Target, ribose 5-phosphate isomerase B from an unclassified Actinomycetota bacterium (possibly one domain of it): MGSVNRLKIGIGSDHAGFCYKEEIKKWLAENGYDVKDYGVFDEKSLLDYKCVKDLAEGVSAKKMYRGIVICGTGVAVSIVANKVKWIRAAVCNDIYTAIKSRQHNDLNILALGSRVVGLGHALEIVQTWLNTGFEGGRHSQRNKYIASLED

Starting minibinder, 82 residues: DLAYQLDHARTDLEAAVALHRINYMVQQLIAAQRRGAPESEIRRYRRDGRRYLAALQRFSRKLGGKDELANKIIRKYREALR

In silico complex, binder last:
């Protein structure tokens, strides 16, 4: 004994997001997160979206605390993640959206566009998003409606 | 309050969340100091930081000083609050 388990963050990307994924993974490890890399594992992988689905299943099953997915715009990985039950994924290519996605919608998977945001900005988005709480209250009712659409 | 959350965490998950949020707060203090933020802003960060440091030290003692993230945050606060 002597330490607590670290927050587990799943990370994944398609080929376009690969370099950003590697840099974000490095940042997460340096900041004390326990990172699971779902892939892709090089820029040549063509079955990109299975790793995003697997990541989303890990978050849905509470095996991962949260997930981060990257592609060129963030759009495709967000769509894939949202096909998994109980996932709330969105593209947050700016700080304001990242904050509100947490405060209002309890976003559990962050999607980023490697061709939309610079790496420095992406790292600030990740840091902010991971450390912004959900506000609950009336936002819980709205999230319940959104979840009901999966039925 | 993050100090309360750390002191009263009932699970490893709750403790981990509190630790990461406290780490974010020390980074905000350091950034404010580097950019020369208004004194009132720096005083607020430092006041909160003293509470967080005390909670971190209590937490670290309970774990025999072996939690590496807590140790890192404690070192950051000791330097930033100097």

The site combines the target's N-terminal stretch (M1 to L7), loop residues G32, Y33, Y65 and G133, and helical residues W27, E30, N31, Q127, L130 and N131. The binder meets it mainly with helix 2, supported by helices 3 and 4 and the loop between them. All structures and binding effects described here are computed, not measured. Each step makes substitutions in the parent, the best binder so far, and is compared with it.

## Step 1

Q: What do Y24L in helix 2 and L69F in helix 4 do?

A: Computed binding goes down, so the parent stays. Like the tyrosine, L24 lies against target Q127 and N131, and it adds W27. F69 rests on target G32, where the leucine only grazed N31. These added contacts do not explain the loss.

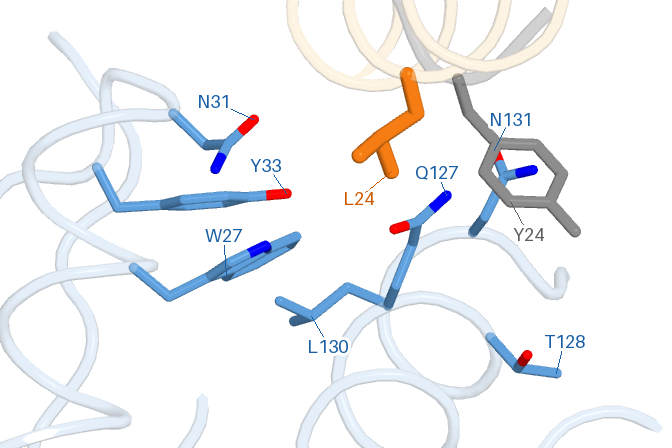
Y24L near target W27, Q127 and N131, with the old side chain gray, the new one orange and target residues blue. Here and below, any dashes link polar atoms that lie close in one sampled model; the text goes by what most predictions agree on, which may be fewer bonds.

## Step 2

Q: How does the binder fare with Q27N in helix 2 and L63V in helix 3?

A: It outperforms the parent in silico, and both substitutions carry forward. The shorter amide keeps the hydrogen bonds to target N31 and Q127, and binder N23 gains one to N31. Position 63 still only brushes the target's N-terminus. A closer polar fit may help, though neither substitution is tested alone.

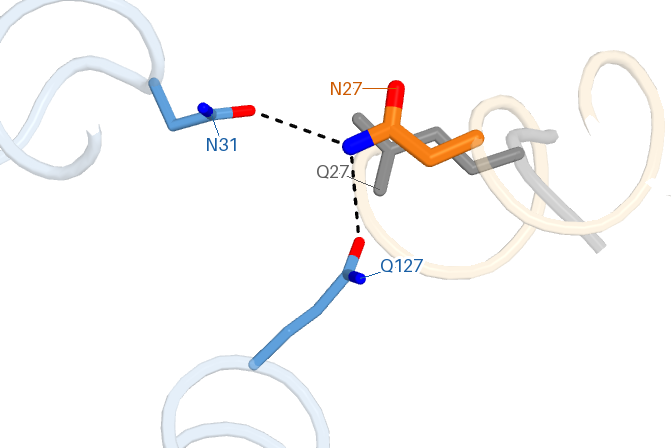
Q27N with target N31 and Q127.

## Step 3

Q: What follows from D67Y in the loop and K76R in helix 4?

A: The pair is predicted to impair binding and is dropped. D67 touches target S3 and hydrogen-bonds to the backbone of V4, whereas the tyrosine lies on N5 without that bond. Binder A15 and F59 also lose target V4, and position 76 loses its faint contact with N31. The aspartate probably helps hold the target's N-terminal stretch in place.

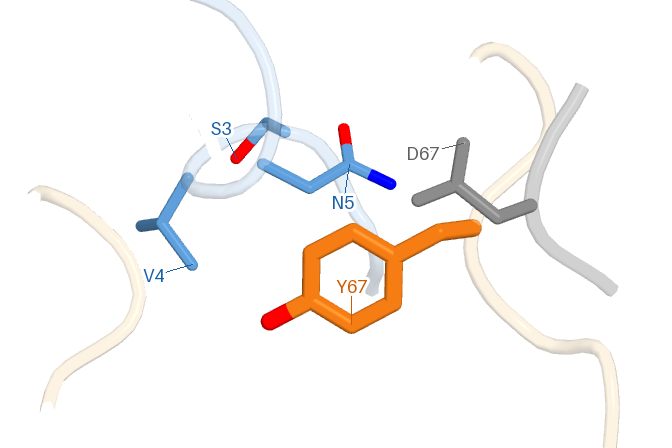
D67Y with target S3, V4 and N5.

## Step 4

Q: What happens when F59L in helix 3 joins L69F?

A: Computed binding is essentially unchanged, and the parent stays. The larger F69 settles against target N31 and G32, while the smaller L59 keeps only a light touch on V4. The gain and loss may cancel.

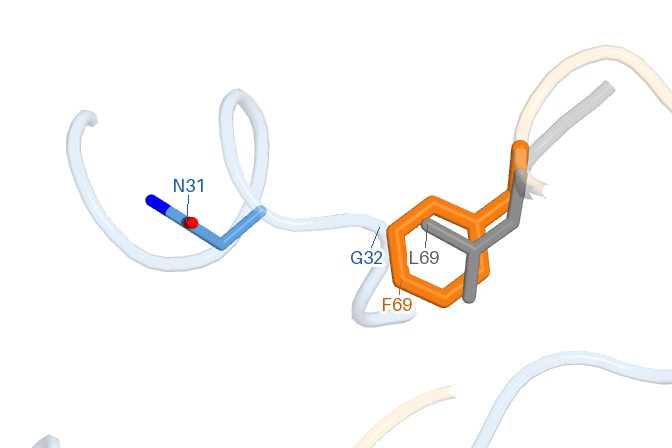
L69F with target N31 and G32.

## Step 5

Q: What about Y24L, Q33A, L69F and K76R together?

A: This variant outperforms the parent in silico, and all four are kept. L24 trades target Q127 for W27 and L130, nonpolar partners suited to leucine, while retaining N131. F69 covers target G32, and binder R21 gains a hydrogen bond to the backbone of target N131. Binder A33 and R76 make no lasting contact. Y24L and L69F lost ground in step 1, so their value seems to depend on the rest of the binder.

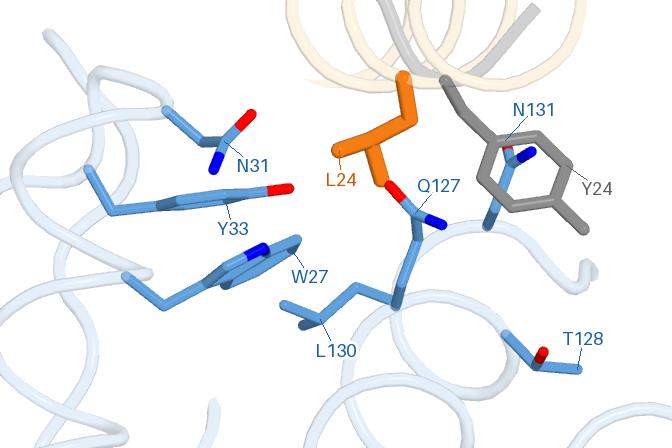
Y24L with target W27, L130 and N131.

## Step 6

Q: How do K66L in the loop and F69D affect the design?

A: Computed binding goes down sharply, and neither is kept. Position 66 only skims the target's N-terminus either way, but D69 gives up the ring's contact with target G32. Helix 2 also loses links to target Q127, L130 and N131. A small, charged side chain is probably a poor cover for the exposed backbone of a glycine.

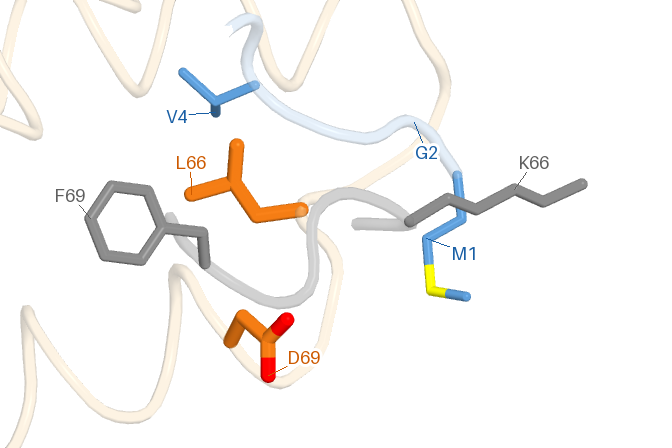
K66L and F69D, with target M1, G2 and V4 drawn and the old binder superposed on the new pose.

## Step 7

Q: And if F69D is paired with D12S in helix 2?

A: The variant underperforms badly in silico and is discarded. No reliable pose emerges, so its contacts are unknown. Since D12 only grazes target V4 in the parent, suspicion falls on F69D, shared with step 6.

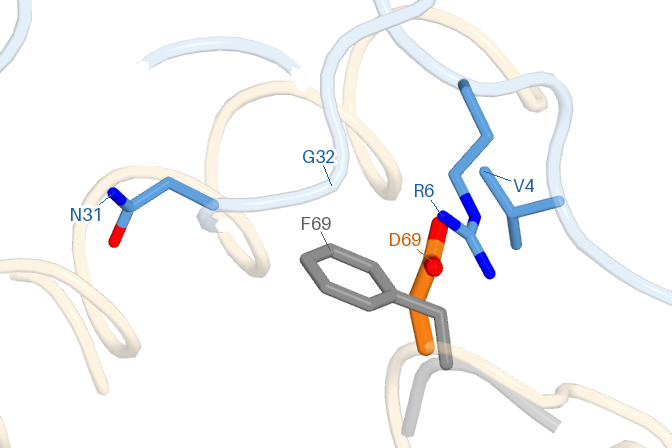
F69D near target N31 and G32, with the variant superposed on the parent's pose.

## Step 8

Q: What comes of A16G, V17L and L19I in helix 2, plus K72V in helix 4?

A: They are predicted to impair binding severely, and the parent stays. The variant cannot be placed with confidence. In the parent, A16 and V17 sit against target L7, and V17 also meets Y65. Glycine may weaken the helix and leucine may crowd this patch, but the four effects cannot be separated.

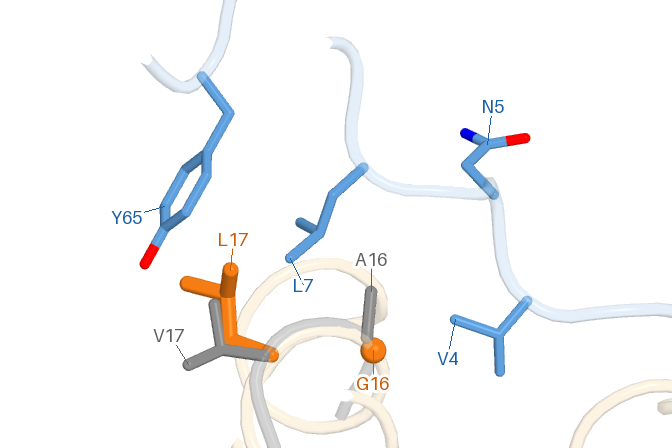
A16G and V17L near target L7 and Y65, with the variant overlaid on the parent's pose.

## Step 9

Q: What is the effect of F59L with E68P in helix 4?

A: Computed binding goes up, making this the new parent. L59 preserves the nonpolar contact with target V4, while binder N23 regains its hydrogen bond to target N31 and F69 extends onto that residue. Position 68 stays clear of the target. Proline may steady the start of helix 4, though its contribution is not isolated.

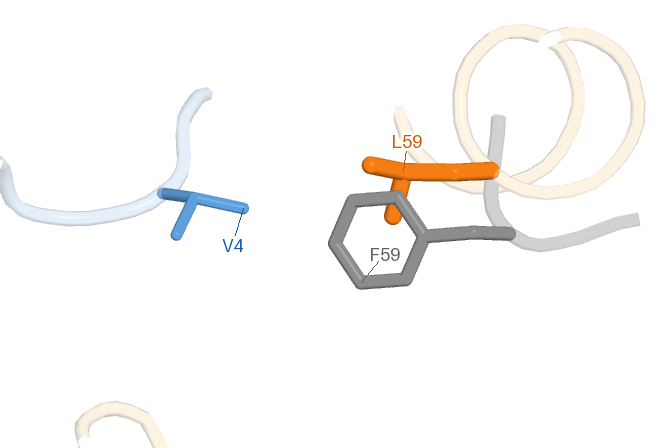
F59L with target V4.

## Step 10

Q: Where do L19V and H20F, both in helix 2, leave the design?

A: It underperforms in silico, so both are dropped. V19 still meets target V4, and F20 keeps the histidine's contacts with target R6, L7 and Y33 while adding G32. The contacts offer no clear cause, although histidine's polar ring may suit the nearby backbone better.

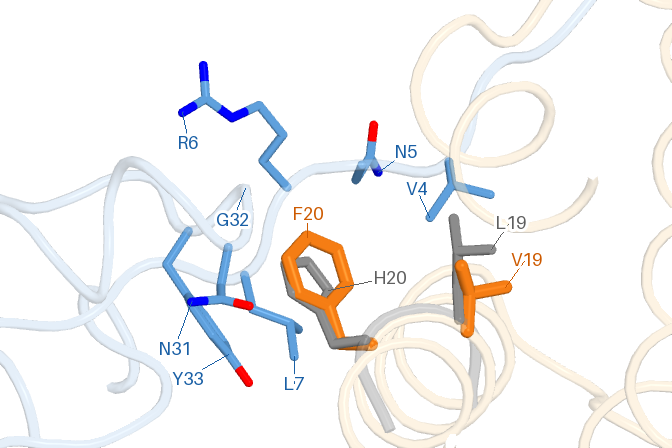
H20F and L19V with target V4, R6, L7, G32 and Y33.

## Step 11

Q: What do H20F, N27R, L59F and K66P do in combination?

A: Computed binding falls steeply, and the parent stays. There is no dependable pose to inspect. A long, charged arginine may not fit where N27 bridges target N31 and Q127, and proline may distort the loop beside binder D67. L59F merely restores an earlier residue.

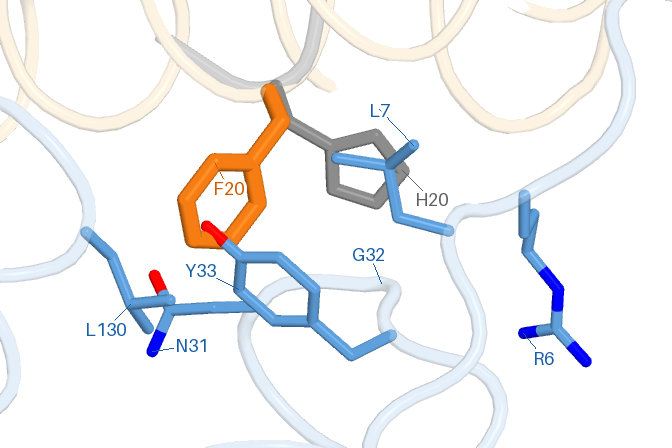
H20F near target R6, L7 and Y33, with the variant placed on the parent's pose.

## Step 12

Q: How about R21K and M25E in helix 2, with L59V and V63F in helix 3?

A: The set is predicted to impair binding greatly and is set aside. R21 lies against target N131 and hydrogen-bonds to its side chain and backbone. Lysine holds none of this, suggesting that positive charge alone is insufficient. E25 loses a faint contact with target N131, and V59 loses V4. F63 adds target S3 to G2, evidently too little to compensate.

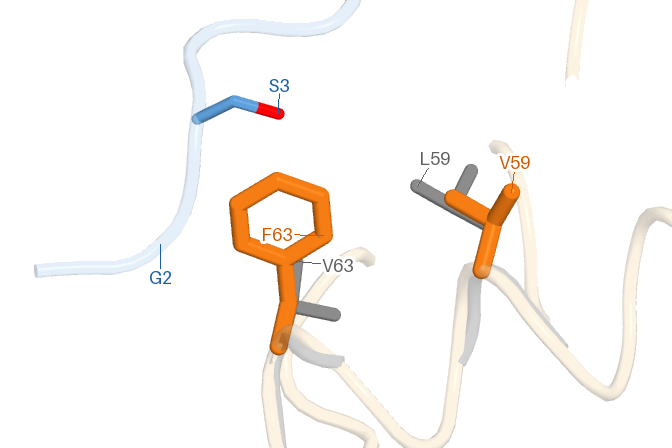
V63F and L59V, with target G2 and S3 drawn and the old binder overlaid on the new pose.

## Step 13

Q: What results from R21N and D67R?

A: The variant strongly underperforms in silico, and the parent stays. No trustworthy pose is found. Asparagine is probably too short to reproduce R21's bonds to target N131, while arginine cannot accept a backbone hydrogen bond from target V4 as D67 can.

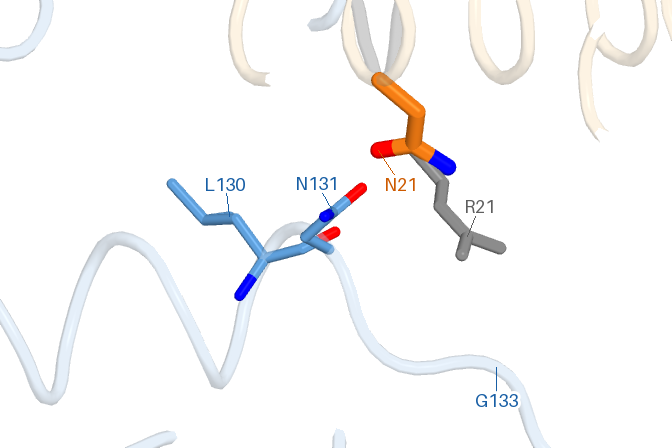
R21N with target L130, N131 and G133.

## Step 14

Q: What happens with D12M, L13Q and A16S in helix 2, alongside F69L?

A: Computed binding drops heavily, and none is kept. Q13 loses leucine's contact with target Y65, and S16 exchanges packing on target L7 for a hydrogen bond to the backbone of N5. M12 only brushes target N5, L69 leaves N31 and G32, and binder L19 and L59 lose V4. One new bond apparently cannot replace so much nonpolar contact.

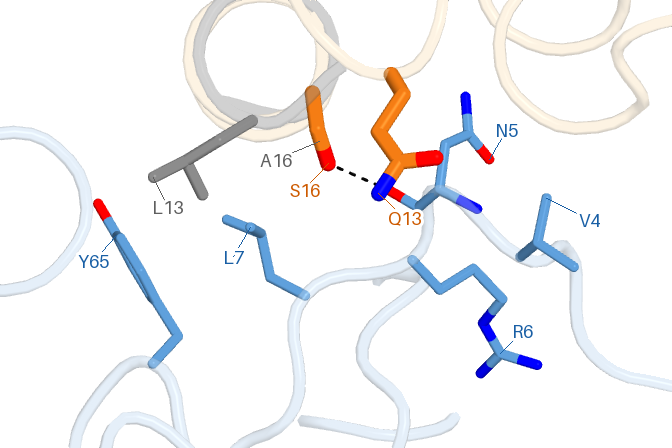
A16S and L13Q with target N5, L7 and Y65.

## Step 15

Q: How does the binder respond to H20N, R21I, L24E and V63L?

A: It underperforms by a wide margin in silico, so the parent stays. N20 loses target R6 but bonds to the backbone of N31, and I21 scarcely reaches N131. E24 bonds to target Q127, abandoning W27, L130 and N131. L63 moves from target G2 to V4, which binder L19 and L59 lose. The new polar contacts seem a poor exchange for the lost packing and arginine bonds.

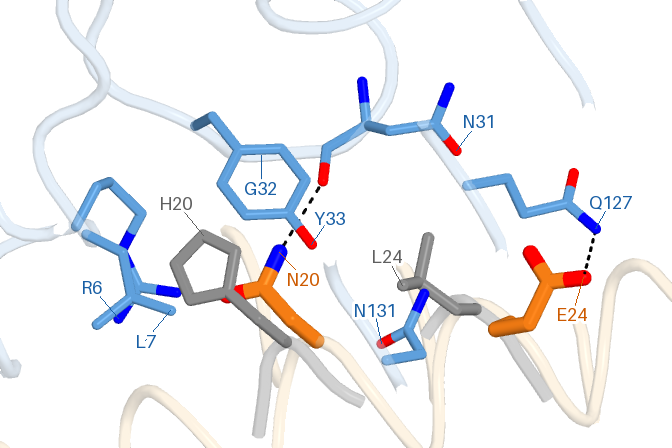
H20N and L24E with target R6, L7, N31, Y33 and Q127.

## Step 16

Q: What is the outcome of R21A, L24K, K66H and F69Q?

A: They are predicted to impair binding substantially and are discarded. The pose is too uncertain to read. Alanine cannot make R21's side-chain bonds to target N131, lysine would put charge by target W27 and L130, and glutamine removes the ring over target G32. Any of these could contribute.

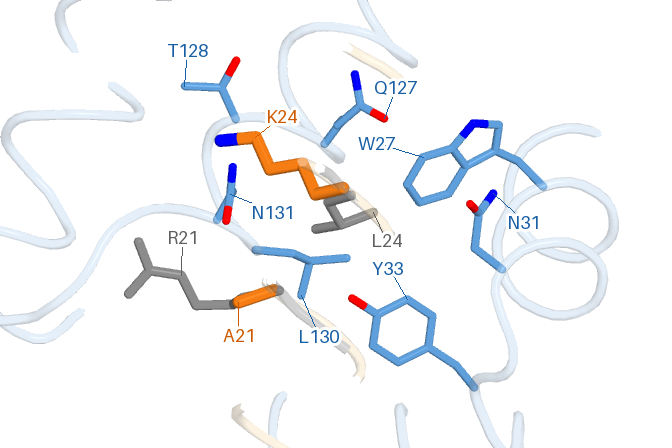
L24K and R21A near target W27, L130 and N131, with the variant superposed on the parent's pose.

## Step 17

Q: What do L19E, R21W, L24I and Q28F, all in helix 2, bring?

A: Computed binding goes far down, and the parent stays. Without a credible pose, explanations are tentative. Glutamate would bring charge to nonpolar target V4, and tryptophan is unlikely to reproduce arginine's bonds to target N131. The roles of I24 and F28 are unresolved.

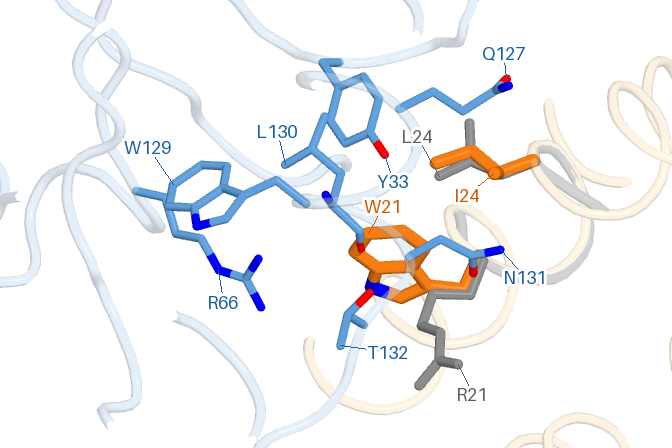
R21W and L24I near target Q127, L130 and N131, with the variant overlaid on the parent's pose.

## What this target wants

The best design comes from step 9 and carries Y24L, Q27N, Q33A, F59L, L63V, E68P, L69F and K76R. Its modelled interface is confident, and it far outperforms the starting binder in silico.

Final sequence: DLAYQLDHARTDLEAAVALHRINLMVNQLIAAARRGAPESEIRRYRRDGRRYLAALQRLSRKVGGKDPFANKIIRRYREALR

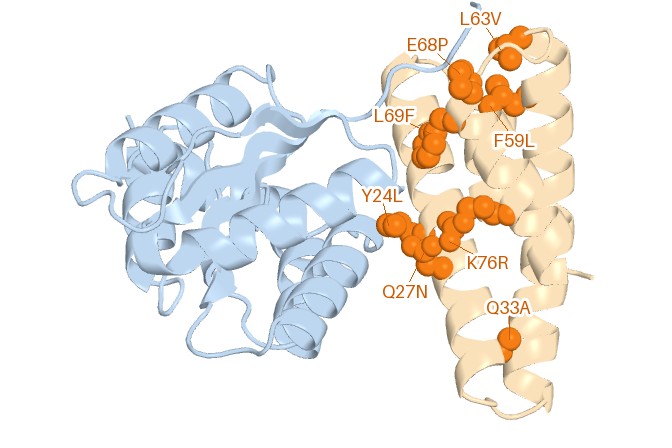
The final complex, with the target pale blue, the binder pale orange and side chains that differ from the start as orange spheres.

The predictions favor nonpolar binder residues along the target's N-terminal stretch and Y65: L19 and L59 on V4, A16 and V17 on L7, and L13 and V17 on Y65. They also favor binder H20 against target R6, L7 and Y33, and, in the final context, L24 against target W27, L130 and N131 and aromatic F69 over target N31 and G32.

Hydrogen bonds surround this packing: binder R21 to target N131, the short amides N23 and N27 to target N31, N27 also to target Q127, and D67 and K72 to the backbone of target V4 and E30, respectively.

The predictions argue against replacing binder R21, H20 or D67, putting charge at 19, 24 or 69, or making 13 and 16 polar. Every step combines substitutions, so these preferences are inferred from groups of changes.